# A helical minibinder against ribosomal protein uL29

The starting design is a 75-residue helical minibinder that sits against the helices of the large ribosomal subunit protein uL29 from Sulfurisphaera tokodaii.

Target sequence: MKSKEILGYDIKEISNQTVEQLIEKKKELQGKLNDLQQELLKRKVEARMGTLKNTASIRNLRKDIARILTLLSIINKEIENKKKESKK

Starting design: SKLKKIIEFLKKEYEKNDPENFTEDKAKKIFSKFRKKFKEFAGGEEELEQYYEKLKEDGIDFIEDLIDVLEDLLN

The two are predicted to dock like this:
Amino acid sequence: MKSKEILGYDIKEISNQTVEQLIEKKKELQGKLNDLQQELLKRKVEARMGTLKNTASIRNLRKDIARILTLLSIINKEIENKKKESKK
Amino acid sequence: SKLKKIIEFLKKEYEKNDPENFTEDKAKKIFSKFRKKFKEFAGGEEELEQYYEKLKEDGIDFIEDLIDVLEDLLN
């Protein structure tokens, strides 16, 4: 999955979101992260048992998890930046 | 760019380290340097702890995965 598909907009548009929109997106991505981590565990069990047909799926899930972690980190930074701006 | 510097750092660590000799001490040193660079680019302590757990769990494979992810963000 690409960053745009995960966010619903280009990563450059993060700075155009409000704090409320960023917090909502953060919650959404946390949920997706949890789902993917559970799926990765399932795929690892299937691979250990020799029942996994798509061996590339583990690498793809690891990449998607890393991508979501990175996006969450960028969102957290932008929330911090916007809170600093509002305290002027 | 801060992202480009992080990618270059990760590539160097990937090339330096042998998968069979990747110890937890090496993971800790790599993560400490990564954390400093990554905090200039992004935030979130909870996410950083998850990066460290993945580095300990998957070793060099996680570094390769992260390089791919970060390069996709450049493009």
């Amino acid at each position: 999955m690409k960053s745009k598909e995960i966010l619903g907009y280009d990563i450059k548009e993060i700075s155009n979101q409000t704090v409320e929109q960023l917090i909502e997106k953060k919650k959404e991505l946390q949920g997706k992260l949890n789902d993917l981590q559970q799926e990765l565990l399932k795929r690892k069990v299937e691979a250990r048992m020799g029942t996994l047909k798509n061996t590339a799926s583990i690498r793809n899930l690891r990449k998607d998890i890393a991508r979501i972690l990175t996006l969450l980190s960028i969102i957290n930074k932008e929330i911090e930046n916007k809170k600093k701006e509002s305290k002027k | 760019s801060k992202l480009k510097k992080i990618i270059e750092f990760l590539k160097k660590e990937y090339e330096k380290n042998d998968p069979e000799n990747f110890t937890e001490d090496k993971a800790k040193k790599i993560f400490s340097k990564f954390r400093k660079k990554f905090k200039e680019f992004a935030g979130g302590e909870e996410e950083l702890e998850q990066y460290y757990e993945k580095l300990k769990e998957d070793g060099i494979d996680f570094i390769e995965d992260l390089i791919d992810v970060l390069e996709d963000l450049l493009n």

Binder helix 2 and the following loop rest on target S73, I74 and K77. Helix 3 covers target L69 and reaches K44, while helix 4 sets a row of aspartates against target R59, R62, K63 and R67. All structures, and all judgements of whether an edit helps or harms binding, are computed rather than measured.

## The helices and their connecting loop

The first design is D58->E/D65->K. Binder D58 forms a salt bridge with target K44, while D65 pairs with target R59 and R62 and lies against K63. Predicted binding deteriorates sharply versus the starting design. No reliable pose emerges, so new contacts cannot be read. A lysine among three basic side chains probably meets repulsion, though the two edits are not separated.

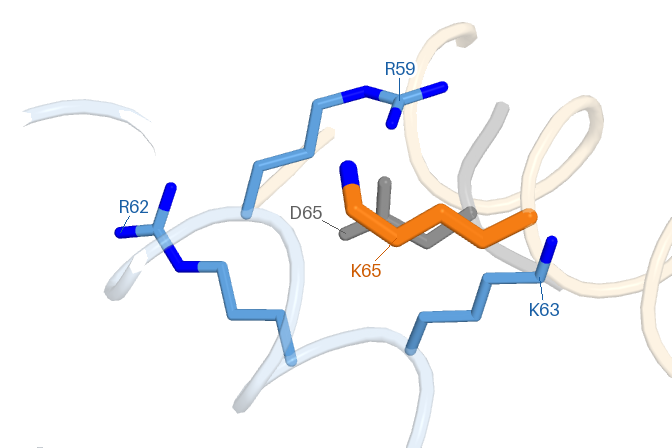
D65->K beside target R59, R62 and K63, with the old side chain gray, the new one orange and target residues blue. In every panel, a dashed line is a polar contact in that particular model; the text goes by what most predictions agree on, which may be fewer bonds.

In F41->L/Q50->I/V69->Q, the old F41 touches target I74, Q50 hydrogen-bonds to target Q37 and touches L69, and V69 nestles among target K63, A66 and R67. The predicted affinity trails that of the starting design by a wide margin. Binder Q69 gains a hydrogen bond to target R67, but the Q37 bond disappears, as do the backbone bonds from binder G43 to target S73. These losses may outweigh the gain.

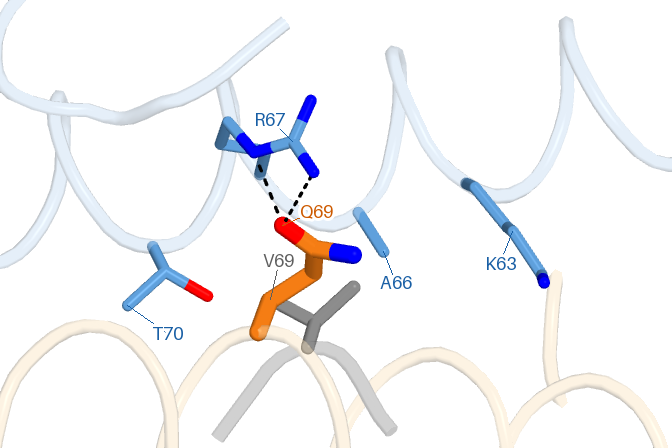
V69->Q with target K63, A66, R67 and T70.

A42->P/G43->A/Y51->W alters the loop, where A42 touches target S73 and I74 and G43 bonds to S73, along with a tyrosine that covers target L69 and hydrogen-bonds to T70. Under this variant, interaction is expected to be strongly disfavoured. The binder cannot be placed with confidence. Proline and alanine may restrict the loop's backbone, or tryptophan may be too bulky.

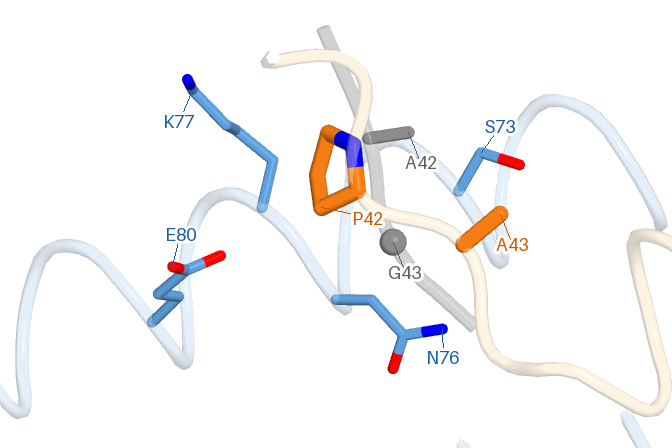
A42->P/G43->A near target S73, N76, K77 and E80, with the old binder laid onto the new pose.

A42->G/K54->R removes the methyl group facing target S73 and I74 and replaces a lysine that grazes target L40 and I65. Once these edits are made, the binder is predicted to grip about as tightly as the starting design, which remains the working design. Binder R54 rests on target I65 but nears the like-charged K44, and the loop loses its backbone bonds to target S73. Gains and losses may cancel.

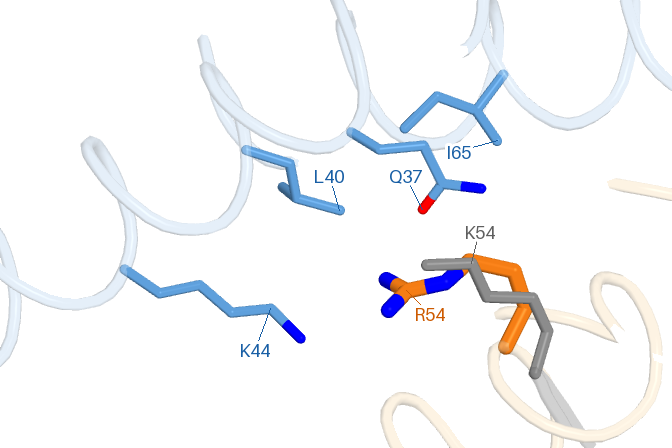
K54->R with target Q37, L40, K44 and I65.

A42->E alone replaces the same alanine beside target S73 and I74: computed binding deteriorates versus the working design. The glutamate keeps only the I74 contact, and binder F41 loses its own hold on that residue. A long, charged side chain seems to fit this turn poorly, even with target K77 nearby.

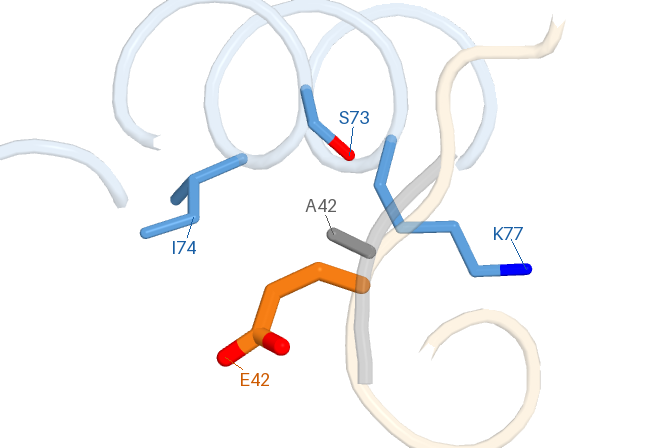
A42->E with target S73, I74 and K77.

V69->Y puts an aromatic ring where valine meets target K63, A66 and R67. The modelled affinity falls far below that of the working design, and no dependable pose is found. Because this edit stands alone, it suggests that the space between the helices is too tight for a large residue, which also fits the earlier design containing glutamine here.

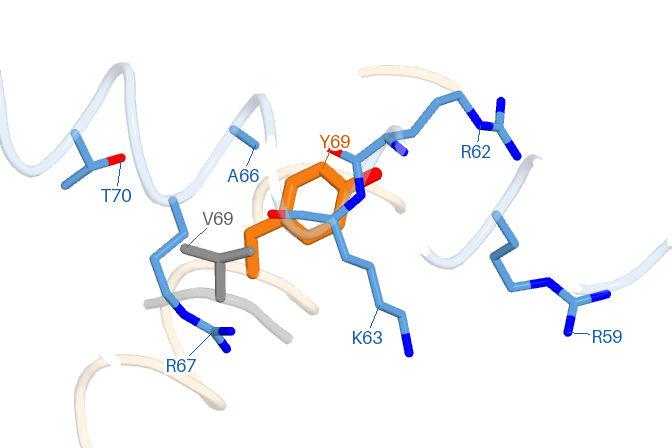
V69->Y with target R59, R62, K63, A66, R67 and T70.

F41->I/K54->R changes the phenylalanine on target I74 and the lysine that skims target L40 and I65. Under this variant, interaction is predicted to be strongly favoured, and both edits enter the working design. Binder I41 only brushes the target, and R54 lies near target K44, so their own contacts do not explain the gain. Elsewhere, new hydrogen bonds join binder G43, E47 and Y51 to target N76, Q30 and the L69 backbone, respectively. The binder may be seated better, but neither edit can be credited alone.

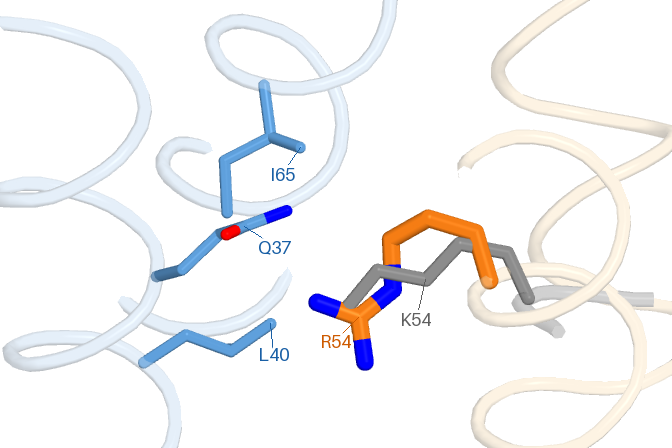
K54->R with target Q37, L40 and I65.

## Around the turn at target S73

In E40->P/A42->S/E49->Q, the old E40 grazes target K77, A42 rests on target S73, and E49 has no lasting contact. With these edits, the binder is expected to grip more loosely than the working design. S42 makes only glancing contacts, and binder Y51 loses a hydrogen bond to target S73. Proline may also disturb the end of helix 2.

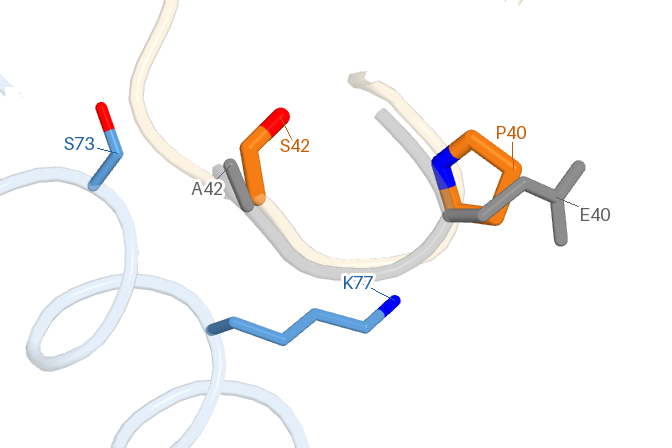
E40->P/A42->S with target S73 and K77.

A42->S by itself adds a hydroxyl to the side chain on target S73: predicted binding declines versus the working design. Serine keeps that contact, but binder Y51 again loses its bond to S73, and binder E57 its salt bridge to target K44. Together with the glutamate result, this suggests that polar side chains at position 42 unsettle the fit.

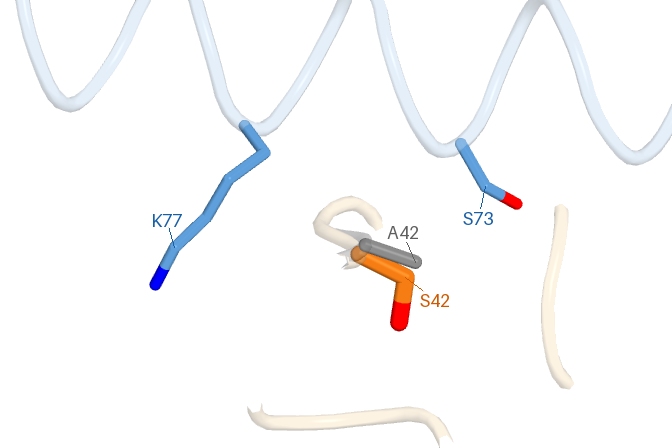
A42->S with target S73 and K77.

G43->H/D65->Q replaces the glycine whose backbone bonds to target S73 and N76, and the aspartate paired with target R62. The computed affinity trails far behind that of the working design. Histidine preserves both backbone bonds, whereas glutamine lies against target R62 and K63 without a salt bridge. Losing that charge is a plausible cause, consistent with the first design, although strain in the loop cannot be excluded.

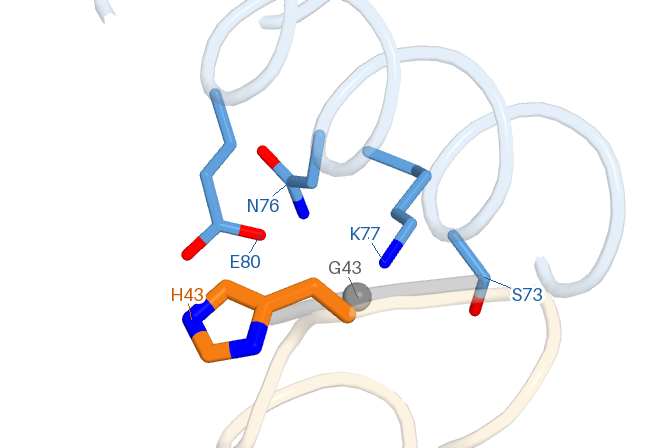
G43->H with target S73, N76, K77 and E80.

K39->A/A42->G/Q50->M changes a lysine that skims target K77, the alanine on target S73, and the glutamine bonded to target Q37. Once these edits are made, the modelled grip is much looser than the working design's. Methionine touches target L33 and L69, but the Q37 bond is gone and binder G43 loses both backbone bonds. The added nonpolar contact apparently cannot replace these polar anchors.

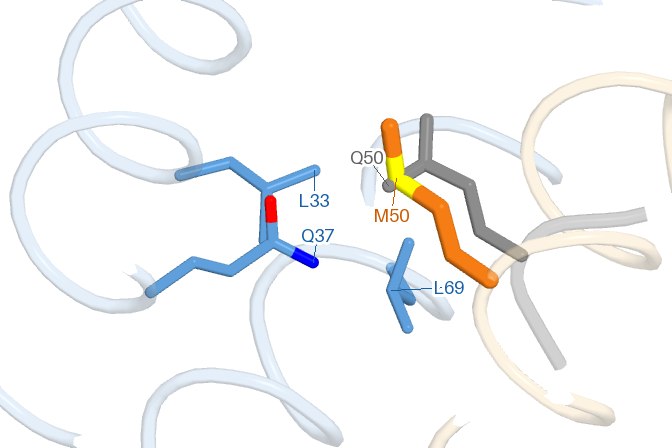
Q50->M with target L33, Q37 and L69.

## The faces of helices 3 and 4

L70->F enlarges a binder residue that only just reaches target T70. Predicted binding holds steady versus the working design, and the edit is not retained. The ring settles on T70, as does binder F38, while binder D61 loses its salt bridge to target R62 and Y51 its bond to target S73. The exchange seems roughly even.

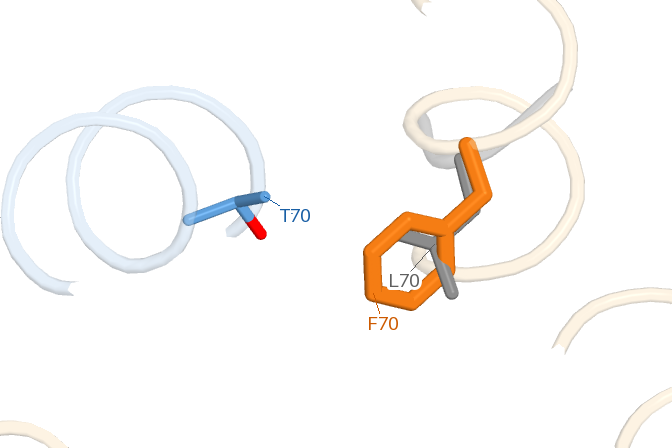
L70->F with target T70.

Y51->I removes a tyrosine that covers target L69 and hydrogen-bonds to its backbone, as well as to target T70 and S73. Computed binding improves over the working design, and the edit is carried forward. Isoleucine keeps only the nonpolar contact with L69, while binder F38 and L73 gain contacts with target T70 and I11, respectively. A smaller aliphatic residue may let the surfaces close together. The tyrosine's hydrogen bonds may have been worth little, since polar groups must shed water to form them.

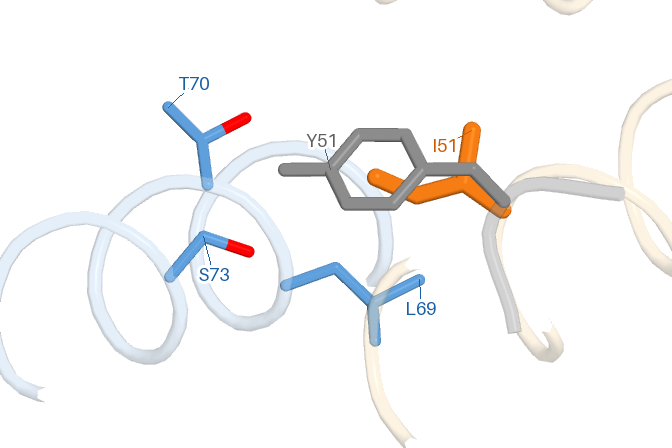
Y51->I with target L69, T70 and S73.

E57->W replaces a glutamate paired with target K44. The predicted affinity about equals that of the working design, which stays unchanged. Tryptophan hardly reaches K44, and binder D68 gains a salt bridge to target R59. The original pair probably contributes little, or its loss is offset.

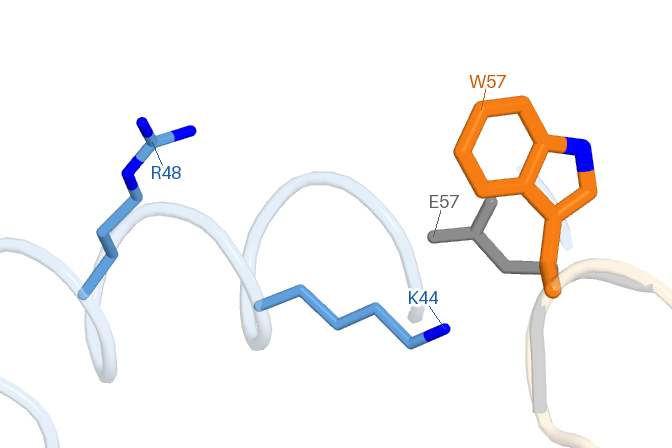
E57->W with target K44 and R48.

In K12->E/V69->T/L70->F, binder K12 has no steady target contact, V69 touches target A66, R67 and T70, and L70 grazes T70. Under this variant, interaction is predicted to be favoured over the working design, and all three edits are kept. Binder T69 lies against target R67 and T70, and F70 also meets T70. Binder D68 gains a salt bridge to target R67, and D72 bonds to the backbone of target S3. Threonine's valine-like shape probably suits the narrow site, and E12 may complement the target's positive charge from a distance. L70->F was neutral in an earlier background, but the contributions here are not isolated.

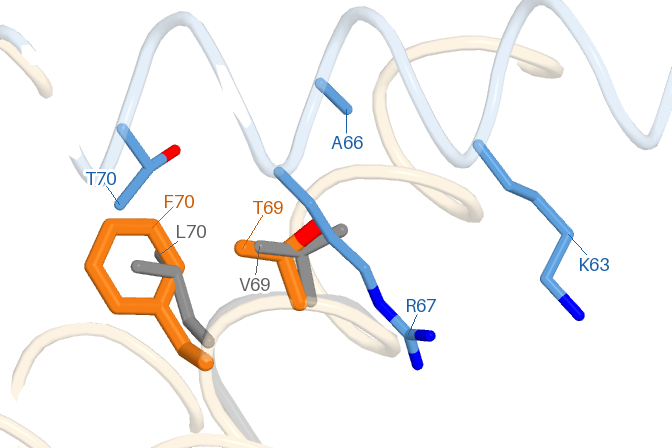
V69->T/L70->F with target K63, A66, R67 and T70.

## The whole interface

The best design overall carries K12->E/F41->I/Y51->I/K54->R/V69->T/L70->F. It has a confidently modelled interface and is predicted to bind far better than the starting design.

Final sequence: SKLKKIIEFLKEEYEKNDPENFTEDKAKKIFSKFRKKFKEIAGGEEELEQIYERLKEDGIDFIEDLIDTFEDLLN

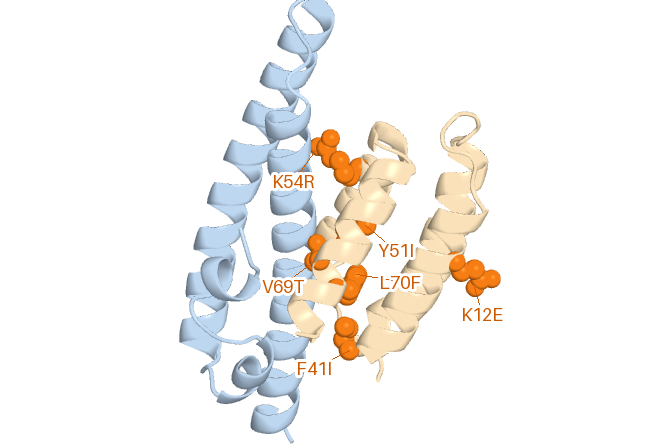
The final complex, with the target pale blue, the binder pale orange and side chains that differ from the start as orange spheres.

The predictions favour an acidic face on binder helix 4, with E64, D65, D68 and D72 meeting target R59, R62, K63 and R67. Both designs that remove the charge of D65 fare much worse, although each includes another edit. Binder E57 appears more dispensable.

In the middle of the interface, they favour compact, branched side chains: isoleucine at binder position 51 against target L69, and valine or threonine at position 69, where tyrosine should be avoided. Position 70 has room for phenylalanine. Binder I41 and R54 are favoured as a pair, and keeping Q50 bonded to target Q37 is supported only by combined edits.

At the loop, the predictions favour keeping binder A42 and G43, with the backbone bonded to target S73 and N76. Serine and glutamate at position 42 are each disfavoured, and both designs with proline in or beside this turn are predicted to bind less well.